# Mutations in a helical minibinder against zinc finger CCCH domain-containing protein 7B-like

The starting design was a 65-residue minibinder that laid two helices against a largely helical surface of zinc finger CCCH domain-containing protein 7B-like, from Euteleosteomorpha. All structures and binding effects described here were computed, and none was tested experimentally.

Target sequence, possibly a single domain: MDPARQKRQEEITKALTFIQSSLAYPEPDGYQDFLTKLVCNLLDEGNAFFRDEDWEQAVRQFSEALNVSSYAEAEEIQIPEVLLESLYVNRAAAHHSKGEYERGVKDCDQALTVCKESRRALFRKALCLKELQKYKEAYNCTTDCLLINRLDQQVNELAQELAVHLKLKNRKPYVASKVG

Starting binder sequence: MSREERVLRVLYKIVKSIAKKLKKLMDEYENSGDGDPNSPEYIEIKGQYEEAQEIVERLEELIKQ

Predicted complex (target, then binder):
Amino acid sequence: MDPARQKRQEEITKALTFIQSSLAYPEPDGYQDFLTKLVCNLLDEGNAFFRDEDWEQAVRQFSEALNVSSYAEAEEIQIPEVLLESLYVNRAAAHHSKGEYERGVKDCDQALTVCKESRRALFRKALCLKELQKYKEAYNCTTDCLLINRLDQQVNELAQELAVHLKLKNRKPYVASKVG
Amino acid sequence: MSREERVLRVLYKIVKSIAKKLKKLMDEYENSGDGDPNSPEYIEIKGQYEEAQEIVERLEELIKQ
Repeated sequence: MDPARQKRQEEITKALTFIQSSLAYPEPDGYQDFLTKLVCNLLDEGNAFFRDEDWEQAVRQFSEALNVSSYAEAEEIQIPEVLLESLYVNRAAAHHSKGEYERGVKDCDQALTVCKESRRALFRKALCLKELQKYKEAYNCTTDCLLINRLDQQVNELAQELAVHLKLKNRKPYVASKVG
Repeated sequence: MSREERVLRVLYKIVKSIAKKLKKLMDEYENSGDGDPNSPEYIEIKGQYEEAQEIVERLEELIKQ
């Protein structure tokens, strides 16, 4: 075994043993509550960076939270779906702010896997798709949003904007018809 | 990023969070009017804090690699 890999394995084992024995791990439900709270804290840190317009650090914190969530799922520990949805949608928003629209769409799709009727994911996906000039796909996302809440003002405004793009893109030159 | 590198970063965040909680407990104990620095409870909390800091430092070194 590579000595560097063996060193990493040793430090991983030490950290795991310490975590399981720590007095600062006070919750009676144990490991699940600890990992869930850590995910919440990382989400809060990512949101703080996002509010400060530090998109790169926001992406990093949301990514770290998703890494913790993946670790938990591999250990058969369920992280609440609401947190997973928020992490994916918020990372998508940060990717969108960085101009990384395809990565934003991918994260929105992950959020929709976790929460099929996520208004937040559908709206963010529509915004990313608009920037990719995929106006029909973006419009379809807005119609899916409106099935959830027809009175959603933000979604209706976006749908209206996209409809203008679709009419301009799909408009055929008018050809005068022959008269009699 | 490899699975091992992701695990390292996760554990770093977890141990660092535990260290912060232990430091808070030590501060509360040290600031209480009834605190005994030789109490078994305080000694154990302080020992765990020092161990957590050592683990954080080693994980940080590995992450920088």

Along binder helix 1, Val7, Leu8, Val10, Leu11, Ile14, Val15 and Ile18 formed a nonpolar stripe over a target surface that included Ile12, Phe18, Ile19, Phe34 and Tyr71. Binder Glu4 paired with target Arg5 and Arg8. Helix 2 met target Phe18 through Glu51, Ala52 and Ile55, and target Glu11 through Arg58 and Leu62. Each candidate was made from and compared with the reference, meaning the best design so far.

## The nonpolar face of helix 1 and its surroundings

The first candidate combined K13H with A52I and was less likely to bind, by the model. Binder Lys13 had rested on target Leu42, and binder Ala52 on target Phe18. The candidate could not be placed reliably, so its contacts were unknown, and neither mutation could be blamed alone.

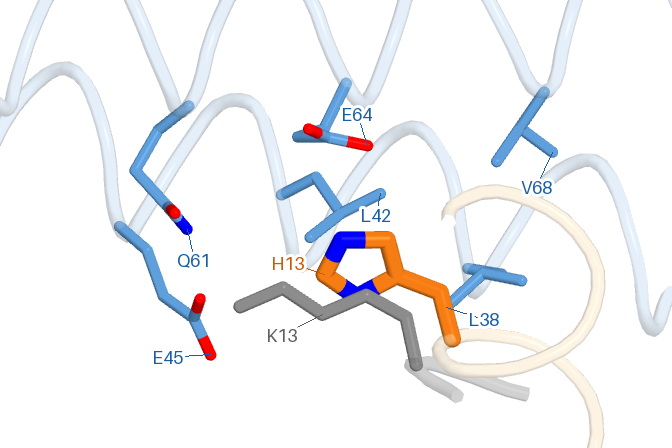
K13H, with the old side chain in gray, the new one in orange and target residues, including Leu42 and Glu64, in blue. Throughout, dashed lines are the polar contacts of just the one model drawn; the description keeps to bonds found in a majority of the models.

L11H weakened predicted binding. The leucine had sat among target Ile12, Ala15 and Leu16. No dependable arrangement emerged for the histidine, but a polar ring probably suited this aliphatic patch poorly.

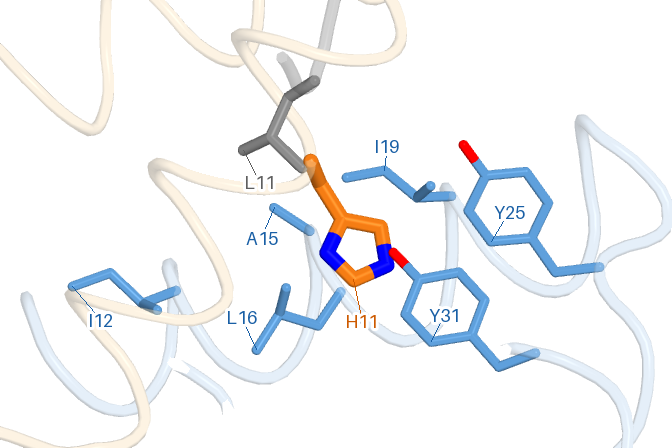
L11H with target Ile12, Ala15, Leu16 and Ile19.

For E4L together with V15P, the predicted effect was negative. Binder Glu4 had made salt bridges to target Arg5 and Arg8 and a hydrogen bond to Gln9, while binder Val15 had covered target Phe18 and Ile19. The new binding mode was uncertain. Either the lost charge or a proline interrupting the helix could have been responsible.

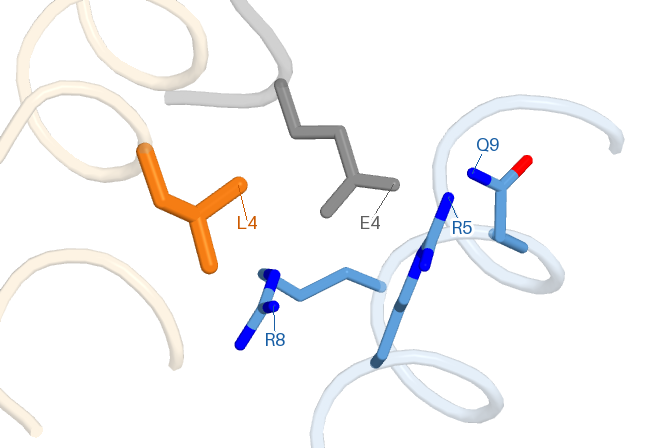
E4L, overlaid on the earlier pose, with target Arg5, Arg8 and Gln9.

The pair K21V and I55D was predicted to destabilize the complex. Binder Lys21 had only grazed target Phe34, whereas Ile55 on helix 2 had lain against target Ala15 and Phe18. A carboxylate beside those nonpolar groups may have been costly, but the mutations were not separated and the resulting geometry was unresolved.

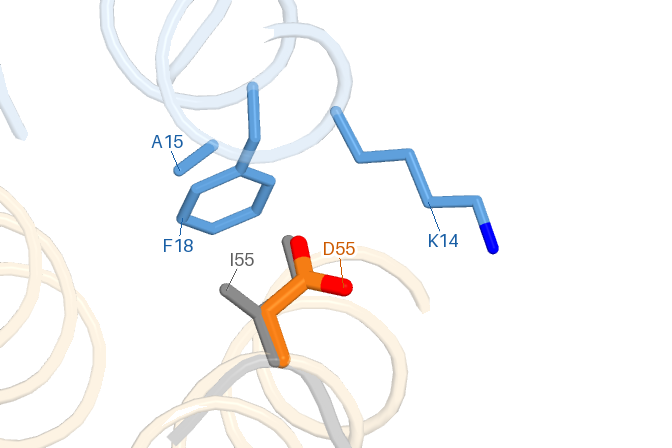
I55D, superimposed on the earlier pose, with target Lys14, Ala15 and Phe18.

With I14Y, the modelled interaction got weaker. Binder Ile14 had fitted against target Ile19 and Phe34. A longer, rigid side chain with a polar tip may have been hard to accommodate there, although the model gave no trustworthy placement to confirm it.

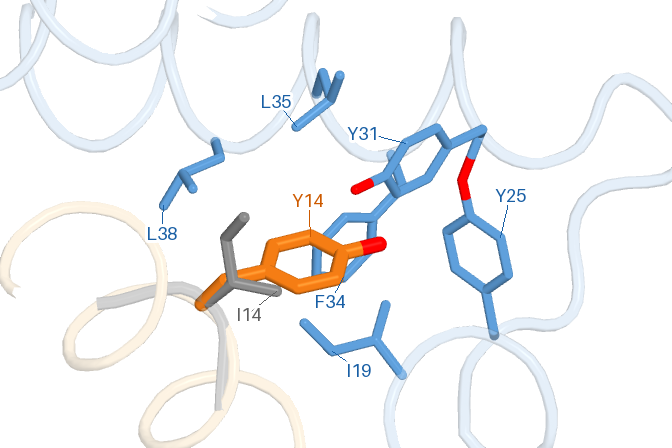
I14Y, laid onto the earlier pose, with target Ile19, Tyr31, Phe34 and Leu35.

## Helix 2 beside target Glu11 and Lys14

I55Y left predicted binding about the same, and the starting design remained the reference. The tyrosine kept the contacts with target Ala15 and Phe18 and also reached Lys14. Elsewhere, gains came with losses: binder Leu11, for example, exchanged target Ala15 for Tyr71. The site appeared to accept a large ring without benefiting from it.

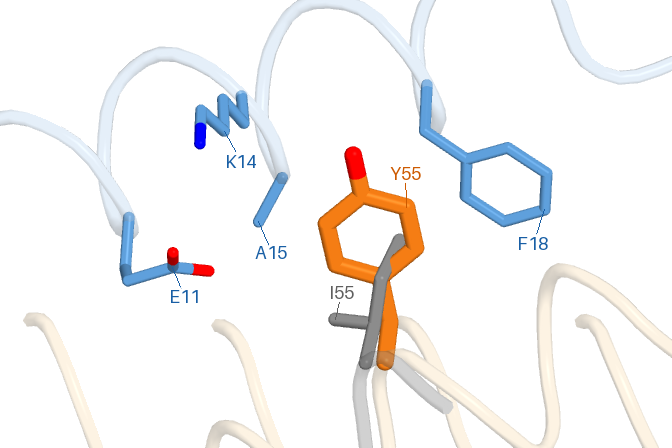
I55Y with target Glu11, Lys14, Ala15 and Phe18.

R58N strengthened predicted binding and was carried forward. Binder Arg58 had formed a salt bridge with target Glu11 but had also lain close to the positive charge of target Lys14. The neutral asparagine held Glu11 through a hydrogen bond, which suggested that relieving repulsion was worth more than the ion pair. Binder Leu11 and Ile14 also gained contact with target Tyr71.

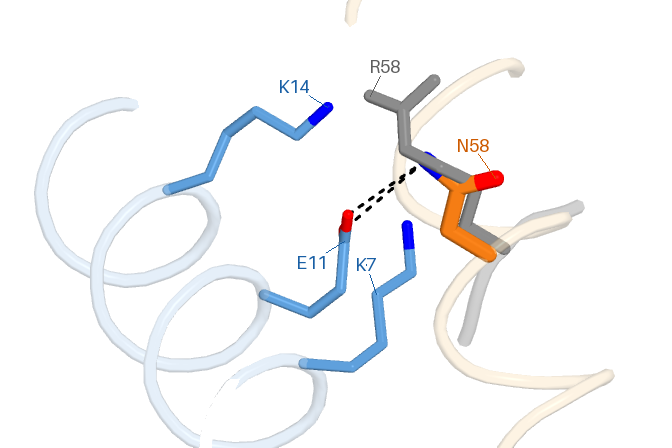
R58N with target Lys7, Glu11 and Lys14.

## Along both helices and the connecting loop

S17P made binding much less likely, by the model. Binder Ser17 had made only glancing contact with target Phe34 and Leu38, so little direct packing was at stake. No reliable complex was obtained. Proline lacks the backbone amide hydrogen that a helix uses, and it probably distorted helix 1.

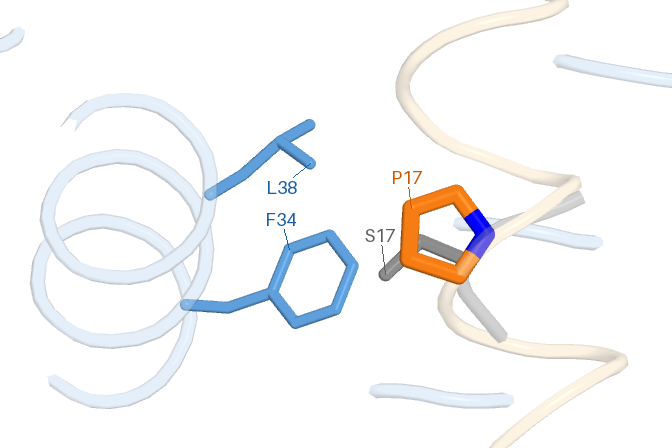
S17P, overlaid on the earlier pose, with target Phe34 and Leu38.

The predicted effect of E4F was negative. Phenylalanine still leaned on target Arg8, but the glutamate's salt bridge to that residue and its hydrogen bond to target Gln9 were gone, as was the contact between binder Leu11 and target Tyr71. Packing alone apparently could not replace the polar interactions at this end of the helix.

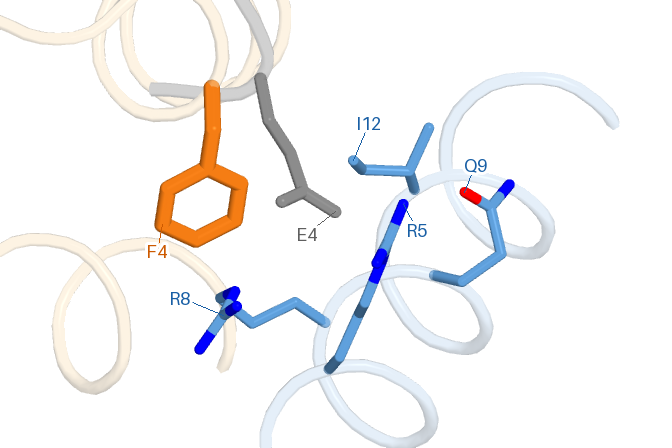
E4F with target Arg5, Arg8, Gln9 and Ile12.

P37L made no appreciable difference to the modelled interaction and was not kept. Neither proline nor leucine at this binder loop position touched the target consistently.

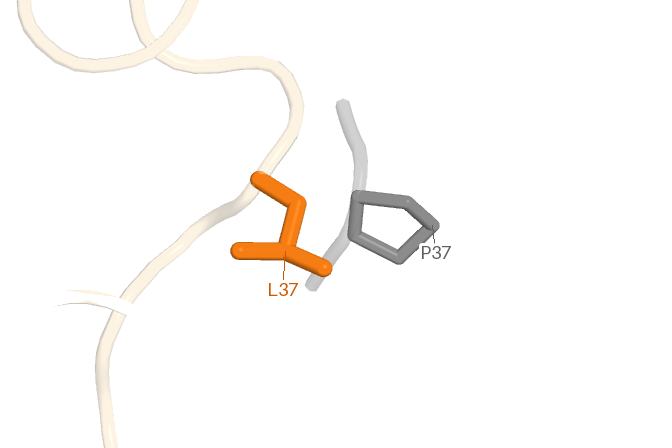
P37L, with no target residue near enough to be drawn.

Together, R6Y and V15W were predicted to destabilize the complex severely. Binder Arg6 had just brushed target Asn67 in the reference, while binder Val15 had sat on target Phe18 and Ile19. Crowding by tryptophan within the nonpolar stripe was a plausible cause, but the candidate's position was unclear and the tyrosine might also have contributed.

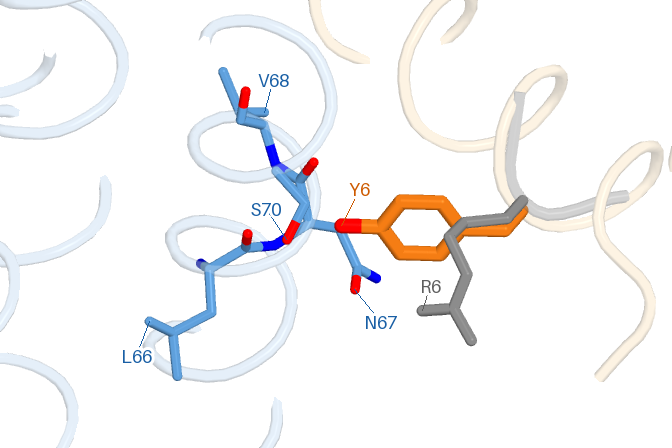
R6Y, superimposed on the earlier pose, with target Leu66, Asn67, Val68 and Ser70.

Predicted binding was weaker with I55V. In the reference, binder Ile55 had contacted target Lys14, Ala15 and Phe18. Valine is only one carbon smaller, yet the candidate had no well-defined placement, and the contacts did not explain the result.

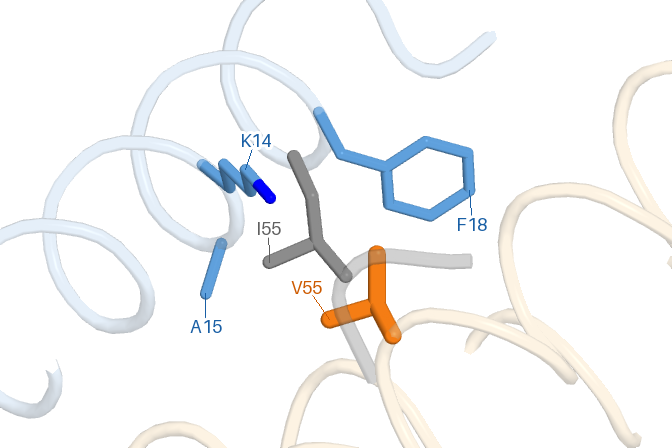
I55V with target Lys14, Ala15 and Phe18.

E54Q was essentially neutral in the model and was not retained. Replacing the carboxylate with an amide removed a salt bridge to target Lys14 and left binder Gln54 without a steady partner. That ion pair seemed to contribute little, or its loss was offset by shifts elsewhere, such as binder Ser17 settling onto target Phe34.

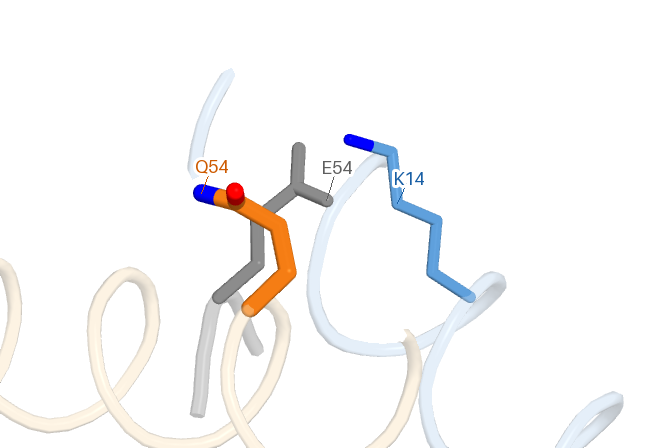
E54Q with target Lys14.

S17A was predicted to stabilize the complex and joined R58N in the reference. Where serine had hardly reached target Phe34 and Leu38, alanine packed against both. Binder Lys13 also regained target Leu42, although binder Ile14 lost target Phe34. Alanine favors helices and brings no hydroxyl to a nonpolar patch, and either property could have helped.

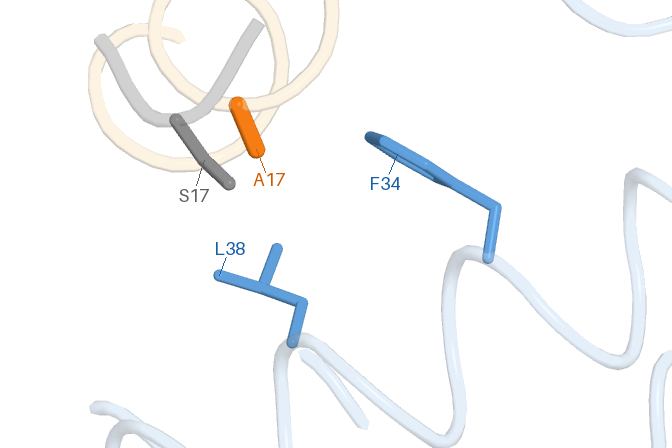
S17A with target Phe34 and Leu38.

With I55G, predicted binding was about unchanged, and the reference kept its isoleucine. Glycine gave up the contacts with target Ala15 and Phe18 at no evident cost. Since tyrosine had also been tolerated and valine had not, albeit in earlier references, no simple size rule described binder position 55.

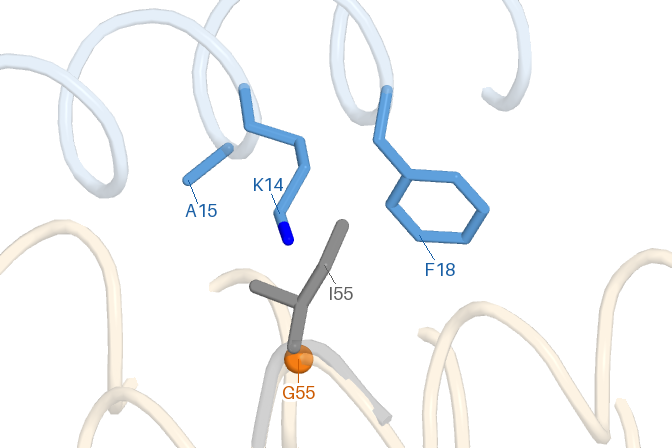
I55G with target Lys14, Ala15 and Phe18.

## Helix 1 beside target Glu64 and Tyr71

K13L made the modelled interaction much stronger, and this candidate became the reference. Binder Lys13 had touched target Leu42 and formed a salt bridge with target Glu64, whereas leucine simply packed against Glu64. The contacts alone did not explain so large a gain. One possibility was that a charged side chain here paid more for shedding water than it recovered by pairing.

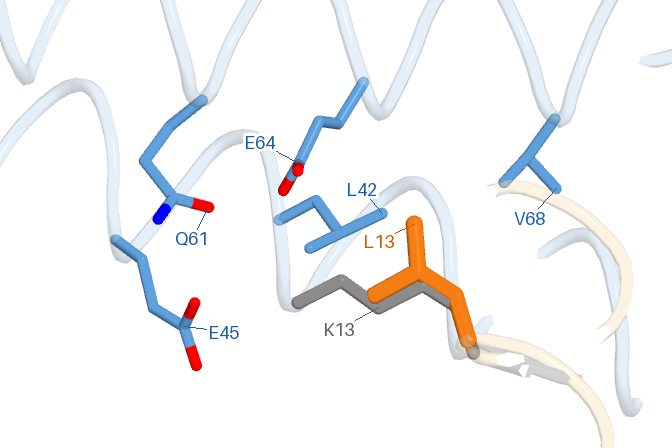
K13L with target Leu42, Glu45, Gln61, Glu64 and Val68.

L13R had a strongly negative predicted effect, so the leucine stayed. Arginine restored a salt bridge from position 13 to target Glu64, but binder Arg9 lost its own bridge to that glutamate. The two arginines, one helical turn apart, may have competed for the same partner. As with lysine, an ion pair from this position fared worse than nonpolar packing.

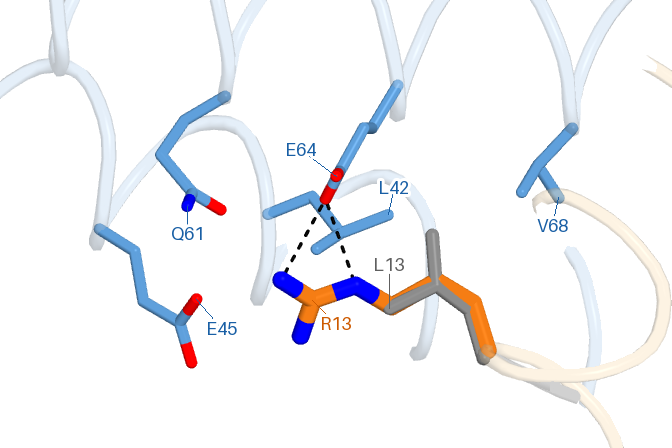
L13R with target Leu42, Glu45, Gln61, Glu64 and Val68.

The candidate carrying V7L and L25M was more likely to bind, by the model, and both mutations were kept. In the reference, binder Val7 had contacted only target Ile12, while the longer leucine spanned Ile12 and Tyr71. Binder Leu25 had lacked a steady partner, and methionine lightly touched target Leu23 and Ala24. On the same target loop, binder Ile18 gained Ala24 and Tyr25, and binder Lys21 formed a hydrogen bond to the Ala24 backbone. Contacts thus grew at both ends of the stripe, and neither mutation could be credited alone.

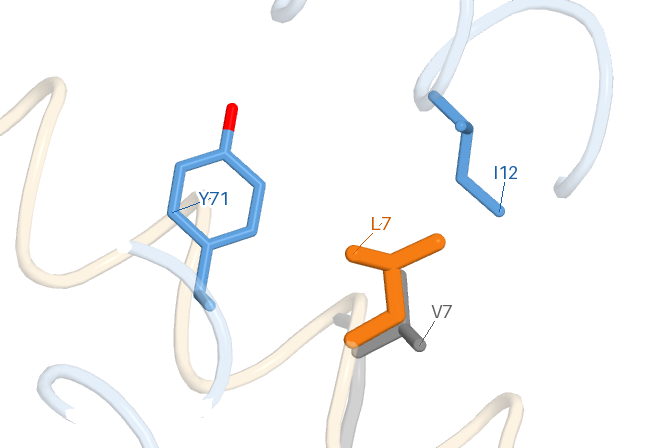
V7L with target Ile12 and Tyr71.

## The complete interface

The best design carried V7L, K13L, S17A, L25M and R58N. Its predicted binding was far stronger than that of the starting design, and its interface was modelled with confidence.

Final binder sequence: MSREERLLRVLYLIVKAIAKKLKKMMDEYENSGDGDPNSPEYIEIKGQYEEAQEIVENLEELIKQ

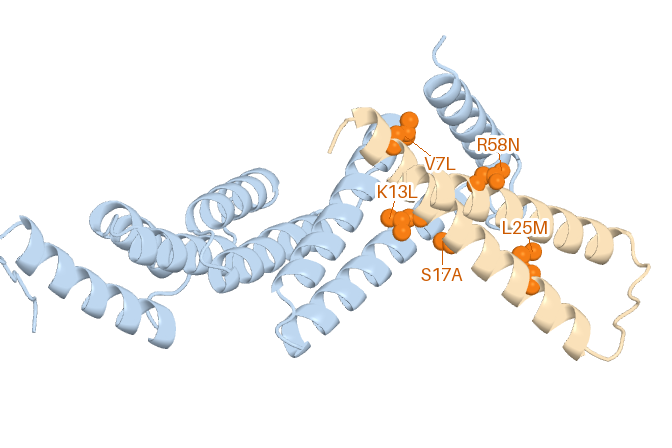
The final complex, with the target in pale blue, the binder in pale orange and the side chains that differ from the start as orange spheres.

The predictions favored an unbroken helix 1 presenting aliphatic side chains at binder positions 7, 8, 10, 11, 14, 15 and 18 to the target surface around Ile12, Phe18, Ile19, Phe34 and Tyr71. Beside that stripe, they preferred alanine at position 17 and, most strongly, leucine over lysine or arginine at position 13. The favored design kept polar contacts around this core: binder Glu4 with target Arg8 and Gln9, binder Arg9 with target Glu64, and a neutral Asn58 with target Glu11. Helix 2 also covered target Phe18 through positions 48, 51, 52 and 55, with no clear size preference at 55.

The model disfavored a polar ring at binder position 11, tyrosine at 14, an aromatic in place of Glu4, and proline within helix 1. Bulk at 15 and an acid at 55 were also suspect, although each appeared only alongside another mutation. An available salt bridge was not in itself a reason to place a charge, since the predictions favored uncharged side chains at both 13 and 58.